# A minibinder against an actinomycete DUF6194 protein

The target is a DUF6194 domain-containing protein from Actinomycetes, or possibly one domain of it. Its binding site is mostly loops, with contributions from strands and helices, and mixes hydrophobic patches with charged side chains.

Target sequence: MSMHDYLESLREYEAVLELAPEAGGPFPEIAWGDHFFYYAPDGQIPQRGQPFATIVTKDYLDDALSRLDAPDRWRLNIHVGRDRFIDLTGEQPRLTSNGATPGANRAWDFAVTDTVIPHPVYRAQGWIAVVNPSSASRAVIADVISQAHADAKRRWHRIR

Starting binder, 87 residues: ESRILRLMEEAAVEFVERAEEEGITDEEELKDLLREILRELHERIAEEEEEEEDDEDYDYGFNFLEFYKFLDIASKLILIIVRRSRQ

Folding the sequences together gives this model.
């Protein structure tokens, strides 16, 4: 599936609001070209909620390990929560005696394509990523997006 | 104000203070300093979110759009520091 195919798929989920910043809008240039997908049945970006999925197409100062500045590279990011993160990556965060979450970056290749990886920046927050998803990751991504959307819906209704 | 927004504000202050204190005016050195401060910020954000997961009523509140605004400001600060050093 192409990036366009995933964008279309995400737009079809129940009560999804897509935020796609571009020139002329209220968002800073660093966000242009990115796509944020929220569960938002009231049509409003949640003030304290996160998107359940994003698509990014370029490197950032602190997020460059996926080498997205190279041609035709993009990354799908999905908020799966702590339990599914562990199931999908096999990674458990280590706790220190002072309660800090260690940055346990076992030998991950964050530039690998079509492979579920921890999100290079937001892994401790239960985010996974797939660079240029294709046939090998397609089924897992469909399942994971469906779960992330259901989790976002549950969170929205719990707050209300 | 949210705890996450306070952490971002503290990171911005730390960036400016360390750049001035160490006399850093080179663009690449400023970017390296900012990357270090951002890495520390993300660690602190993750710690806050672990604490907040124990609170059923709290949406831990990391907001990608607020973070992007912070990155935009920080990137502009680098350009200002470099430009001032060339005057």
């Amino acid at each position: 599936m192409s990036m366009h195919d995933y964008l279309e798929s995400l737009r079809e989920y129940e009560a999804v609001l897509e935020l796609a910043p571009e020139a002329g809008g209220p968002f800073p240039e660093i966000a242009w070209g990115d796509h944020f997908f929220y569960y938002a049945p009231d049509g409003q970006i949640p003030q304290r909620g996160q998107p359940f999925a994003t698509i990014v197409t370029k490197d950032y100062l602190d997020d460059a390990l996926s080498r997205l500045d190279a041609p035709d590279r993009w990354r799908l990011n999905i908020h799966v929560g702590r339990d599914r993160f562990i199931d999908l990556t096999g990674e458990q965060p280590r706790l220190t005696s002072n309660g800090a979450t260690p940055g346990a970056n076992r030998a991950w290749d964050f530039a690998v394509t079509d492979t579920v990886i921890p999100h290079p920046v937001y892994r401790a927050q239960g985010w996974i990523a797939v660079v240029n998803p294709s046939s090998a990751s397609r089924a897992v991504i469909a399942d994971v997006i469906s779960q992330a959307h259901a989790d976002a819906k549950r969170r929205w209704h719990r707050i209300r | 104000e949210s705890r996450i927004l306070r952490l971002m504000e503290e990171a911005a202050v730390e960036f400016v203070e360390r750049a001035e204190e160490e006399g850093i005016t080179d663009e690449e050195e400023l970017k390296d300093l900012l990357r270090e401060i951002l890495r520390e910020l993300h660690e602190r954000i993750a710690e806050e979110e672990e604490e907040e997961e124990d609170d059923e009523d709290y949406d831990y509140g990391f907001n990608f759009l607020e973070f992007y605004k912070f990155l935009d400001i920080a990137s502009k600060l680098i350009l200002i520091i470099v430009r001032r050093s060339r005057q």

All structures and binding outcomes here are predictions, with no experimental measurement behind them.

Initially, the binder's second helix lies along target L61, D62 and Y122, a loop passes target R48 and G49, and the third helix covers the surface around target F36. Replacements always refer to the binder. Each mutant is built on and compared with the template, the best design so far, and is discarded unless stated otherwise.

## The third helix and the surface around target F36

F62L/L65T/Y68F is predicted to weaken binding. Binder L62 still rests on target Y122, but T65 keeps only target F27 of leucine's partners, losing L19 and F36. Without a hydroxyl, binder F68 gives up hydrogen bonds to target D34 and Y60. Either loss could contribute.

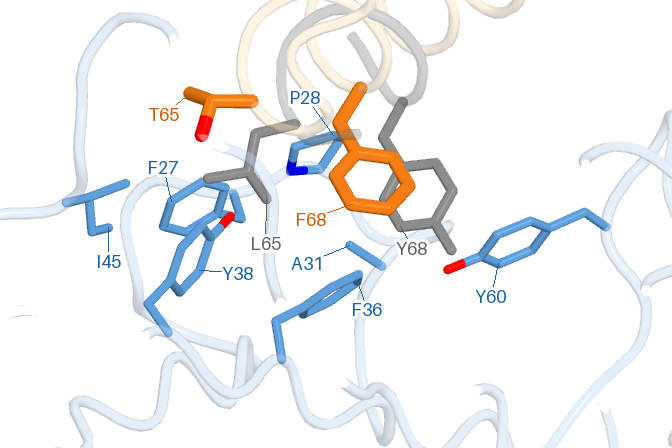
Y68F and L65T near target F27, F36 and Y60, with old side chains gray, new ones orange and target residues blue. Each close-up shows one of several predicted models, with close polar atoms joined by dashes; the text counts only contacts that most of the models share.

L65S alone is disfavored by the calculation. The leucine sits among target L19, F27 and F36, whereas the serine mutant yields no reliable binding pose. A small polar side chain probably leaves this hydrophobic patch poorly covered.

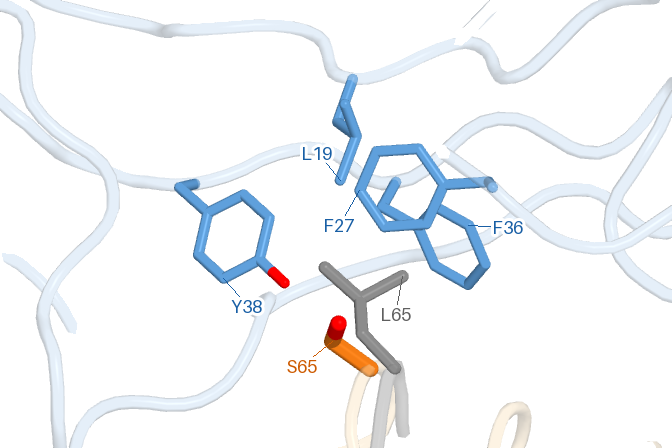
L65S beside target L19, F27 and F36.

With E47G/F64V, predicted affinity decreases. Binder V64 touches target F36 and P51 but misses T54, Y122 and W127, which phenylalanine reaches. Binder position 47 has no consistent contact either way, though glycine may destabilize its helix, so the cause is uncertain.

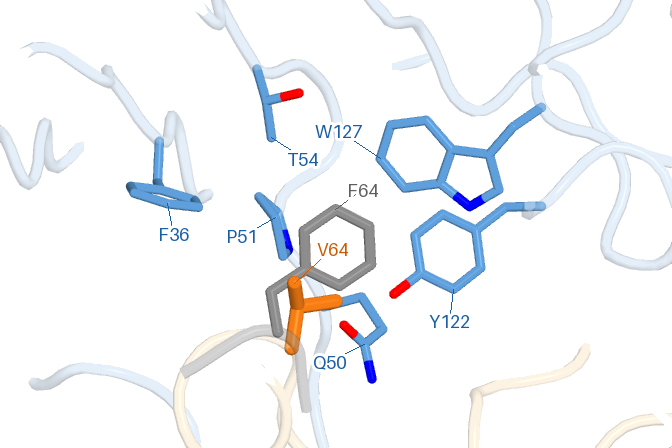
F64V among target F36, P51, Y122 and W127.

F67H is predicted to strengthen binding and becomes the template. Phenylalanine only grazes target D62 and Y122, while histidine hydrogen-bonds to both and lies against Y122. A ring with polar nitrogens seems a better match for this carboxylate and hydroxyl. Nearby, binder F62 trades its contact with target Y122 for a backbone hydrogen bond to Q50.

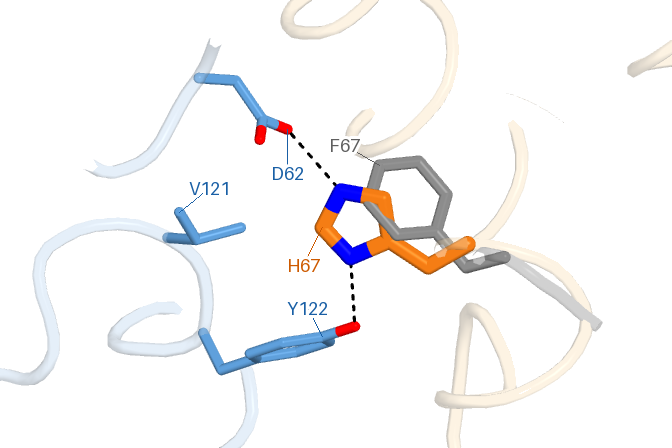
F67H beside target D62 and Y122.

## The connecting loop and the neighboring helices

E56D/F64P/E66K leaves predicted binding about unchanged. Binder P64 retains only target P51 and Y122 from phenylalanine's broad footprint, and binder D56 and K66 merely brush the target. The binder shifts, bringing its A46, E47 and E53 to target A124, R94 and R82, respectively, which may compensate.

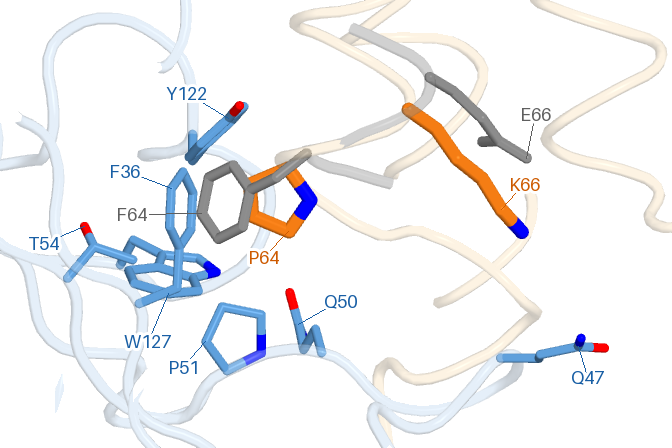
F64P and E66K with target Q47, P51 and Y122.

N63D is predicted to diminish binding. The binder's asparagine, just before the third helix, hydrogen-bonds to the backbone of target G49; aspartate only skims Q50. In this pose the added charge has no partner, a plausible cost despite new contacts elsewhere.

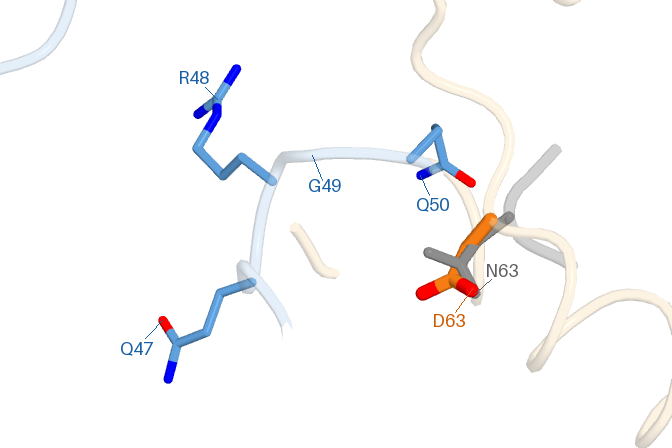
N63D beside target G49 and Q50.

For E50Y/N63W/Y68W, predicted affinity holds roughly steady. Binder W68 extends to target L19, P21 and F27, keeping the hydrogen bond to Y60 but not to D34. Binder W63 exchanges the bond to target G49 for contact with Q50, and binder Y50 largely loses target L95. Gains and losses may cancel.

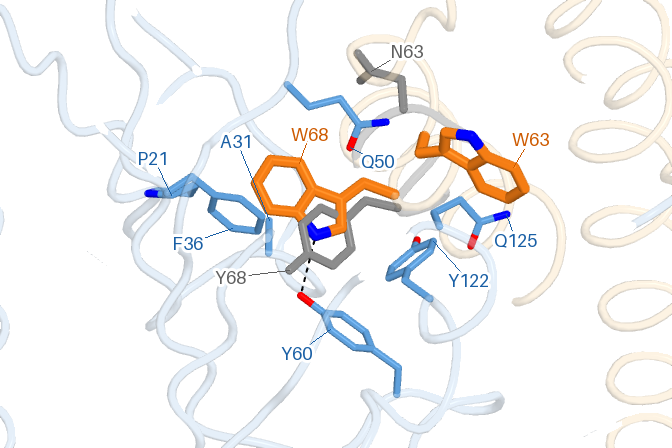
Y68W and N63W with target P21, F36, Q50 and Y60.

Predicted binding is weaker for I4R/E50S/Y68F. Binder F68 keeps tyrosine's nonpolar contacts but neither hydrogen bond. Binder S50 hydrogen-bonds to target R94 in place of the contact with L95, and binder position 4 stays off the interface. The pose also moves, so the missing hydroxyl cannot be singled out.

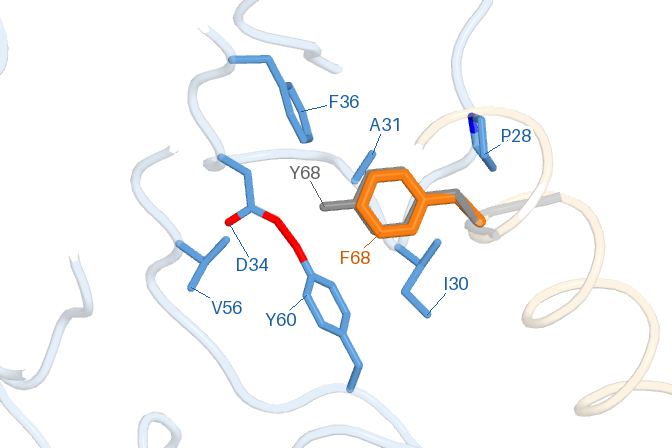
Y68F among target I30, D34, F36 and Y60.

I4V/L38K/E43V is strongly disfavored by the calculation. In the second helix, binder K38 adds a salt bridge to target D62 and a hydrogen bond to Y122, V43 reaches target L95 and S97, and V4 has no steady contact. However, binder H67 loses its bond to target D62. Lysine may compete with histidine for that carboxylate, so an added salt bridge need not help.

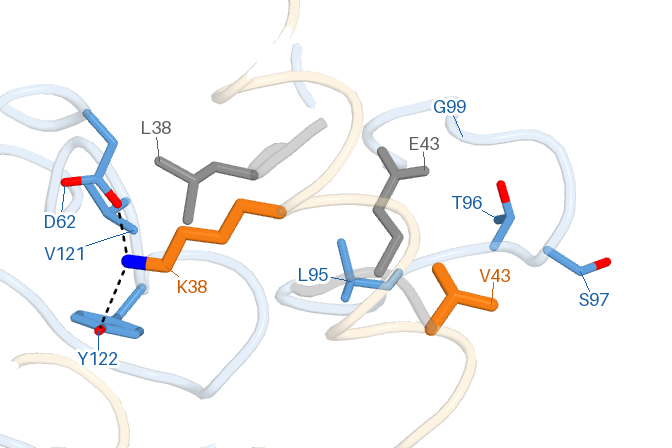
L38K and E43V with target D62, L95, S97 and Y122.

## The start of the third helix

F64P/L65F makes little difference to predicted binding. Binder P64 touches only target F36 and P51, while F65 covers target L19, F27 and F36, where this template's leucine reaches just F27. The larger ring may make up for the smaller neighbor in the shifted pose.

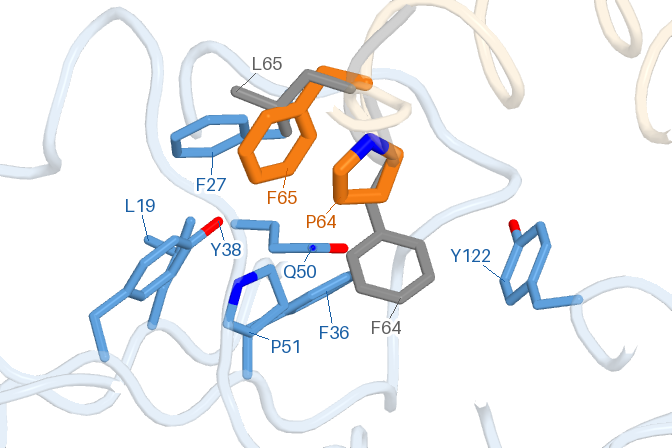
F64P and L65F with target L19, F27, F36 and P51.

N63D/L65F is predicted to weaken binding. Binder F65 spreads across target L19, P21, F27 and F36, but D63 loses the bond to target G49 and finds no lasting partner. The extra hydrophobic contact apparently fails to offset the aspartate, already disfavored alone on this template.

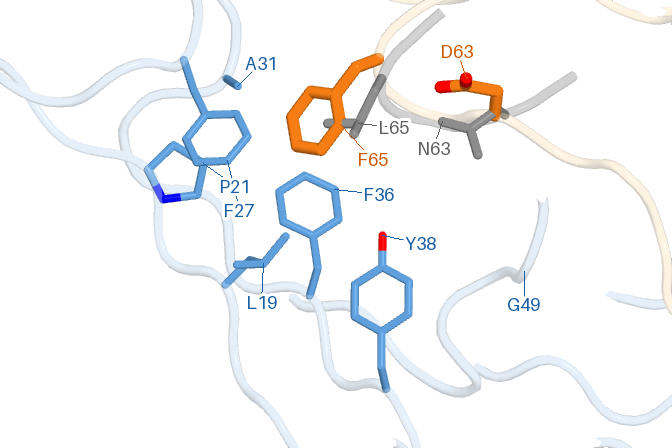
L65F and N63D with target L19, F27, F36 and G49.

With F64P/S75L, predicted affinity increases, and both replacements enter the template. Binder P64 sits on target P51 and Y122, and L75 lightly touches target I30 and L61. The binder resettles, with I45 on target Q125, A46 on A124 and F62 on Y122, although binder Y68 loses its bond to target Y60. Proline often suits a helix's first turn and may allow this fit, but its earlier combinations are neutral, so it cannot take sole credit.

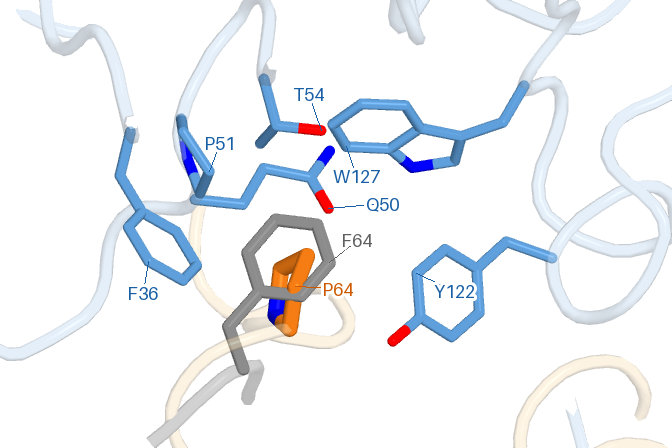
F64P beside target P51, Y122 and W127.

Predicted binding is much weaker for P64W/L71F. Binder W64 contacts target F36 and P51 but leaves Y122, while F71 adds target D62 to leucine's partners I30, Y60 and L61. The pose changes, and the contacts of binder I45, A46 and F62 with target A124 and Q125 disappear. The added bulk may push the binder off that edge.

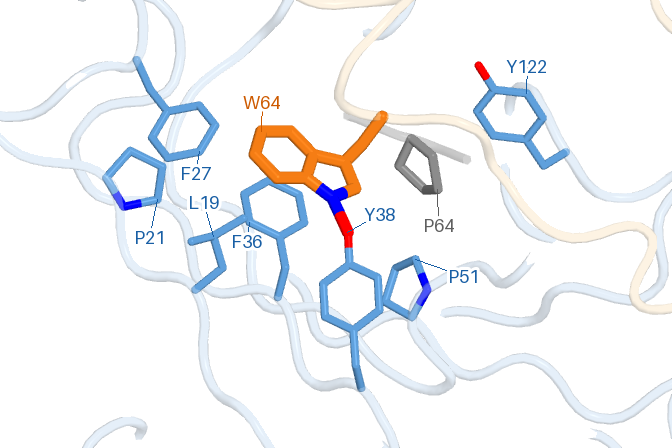
P64W among target F36, P51 and Y122.

## The loop and the flanks of the site

L38W/E49Q/D59T is predicted to diminish binding sharply. Binder W38 adds a hydrogen bond to target D62, Q49 only grazes target Q125, and T59 loses aspartate's contact with target I159. Binder I45 and F62 come off target Q125, and binder L71 leaves target L61. Crowding by tryptophan is possible, as is a cost from removing two acids near target arginines.

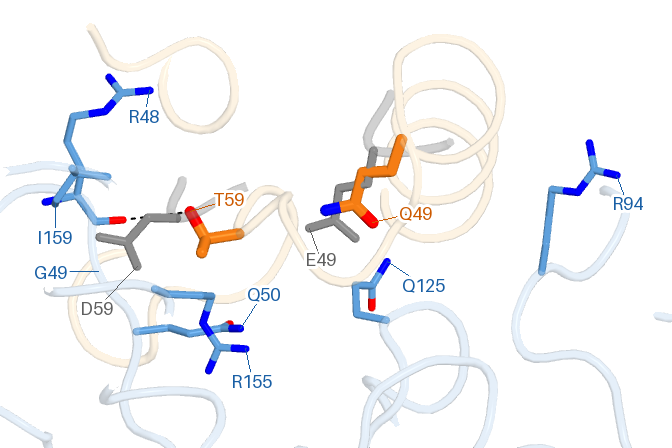
D59T and E49Q with target R48, R94, Q125 and I159.

G61A has essentially no effect on predicted affinity. Like the glycine in this loop, alanine only brushes target R48. Binder N63 gains a hydrogen bond to target Y38, without evident benefit.

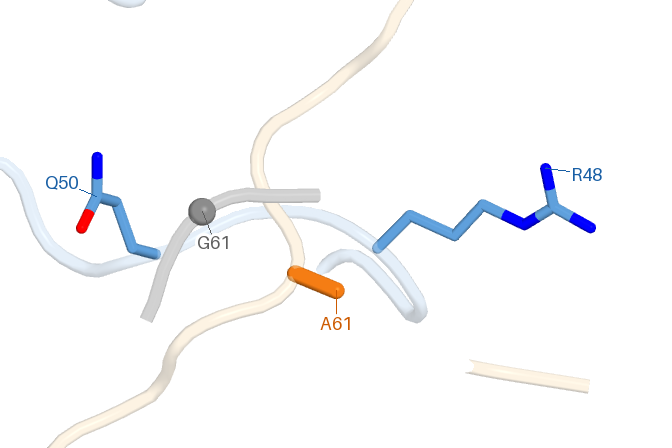
G61A near target R48 and Q50.

G61A/N63D/Y68I is favored by the calculation and becomes the template. Binder A61 rests on target Q50, and D63 lies against target Y38 and P51, hydrogen-bonding to Y38. Binder I68 adds target I30 to tyrosine's partners A31, F36 and Y60. Aspartate now has a partner and may also cap the helix that starts at binder P64, while isoleucine suggests that nonpolar fit can suffice at 68. Their separate contributions are unresolved.

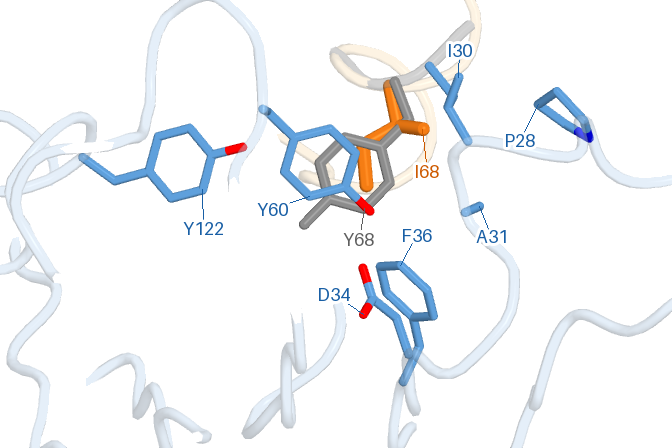
Y68I among target I30, A31, F36 and Y60.

E49Q/E56D/S85A is about neutral in the calculation. Binder D56 forms salt bridges with target R154, R155 and R158, where glutamate only skims R158. Binder Q49 adds a backbone hydrogen bond with target R82, A85 stays off the interface, and binder E53 loses its bridge to target R82. Exposed ion pairs may be worth little because water competes for them.

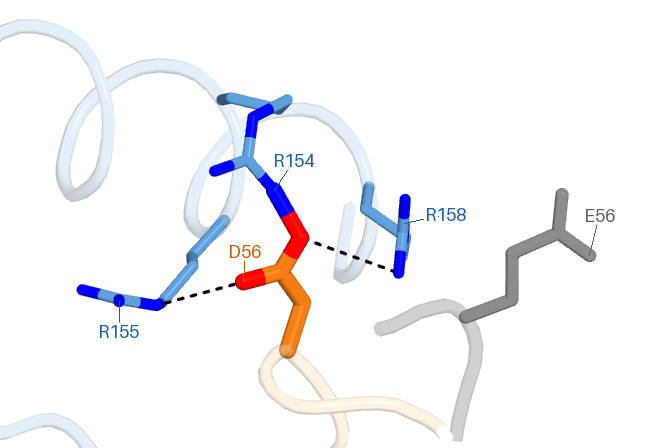
E56D near target R154, R155 and R158, with the old binder laid onto the new pose.

Predicted binding stays much the same with Y58P. Binder P58 contacts target R48 and I159 in place of tyrosine's R155, and the loop's acids swap salt bridges. This stretch appears to have several comparable arrangements.

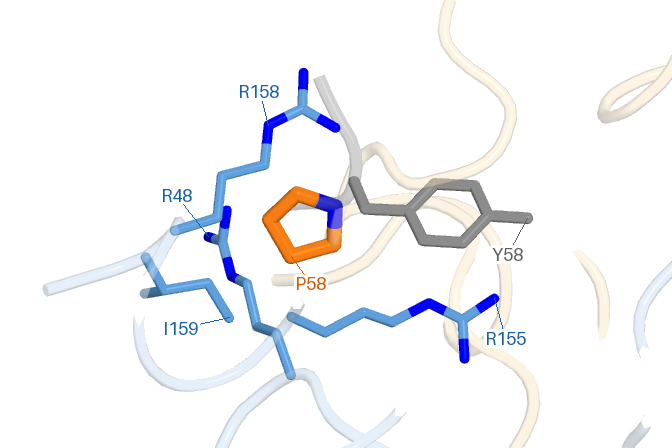
Y58P among target R48, R155 and I159.

## What the target wants from a binder

The best design carries G61A/N63D/F64P/F67H/Y68I/S75L. Its interface is confidently modelled, and its predicted binding is far stronger than that of the starting design.

Final sequence: ESRILRLMEEAAVEFVERAEEEGITDEEELKDLLREILRELHERIAEEEEEEEDDEDYDYAFDPLEHIKFLDIALKLILIIVRRSRQ

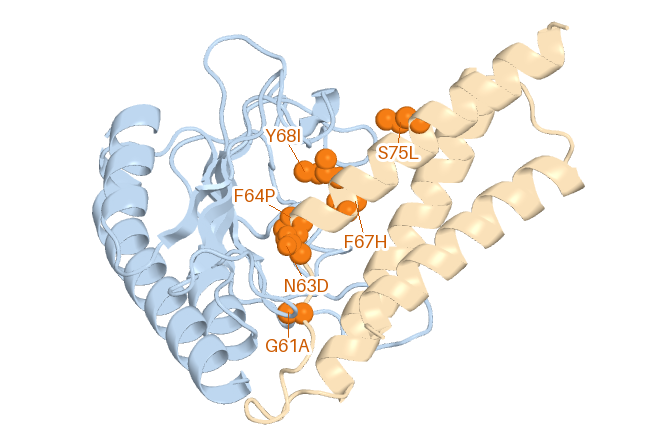
The whole final complex, with the target pale blue, the binder pale orange and side chains that differ from the start as orange spheres.

The predictions favor a hydrophobic face on the binder's third helix: L65 on target F27 and F36, I68 on target I30, A31, F36 and Y60, and L71 on target I30, Y60 and L61. Beside it, they favor histidine at binder 67, hydrogen-bonded to target D62 and Y122. That is the only gain traced to a single replacement.

At the start of this helix, context matters. Binder P64, against target P51, Y122 and W127, is favored together with L75. Binder D63 is favored alongside A61 and I68, where it reaches target Y38, and disfavored when it lacks a partner. The second helix supports this core along target L61 and D62, with I45 and A46 on target Q125 and A124.

The calculations argue against small polar residues at binder 65. They also advise caution with lysine or tryptophan at 38 and with large rings at 64 and 71 together, although these appear only in combinations. Extra salt bridges to target R154, R155 and R158 bring no clear predicted gain.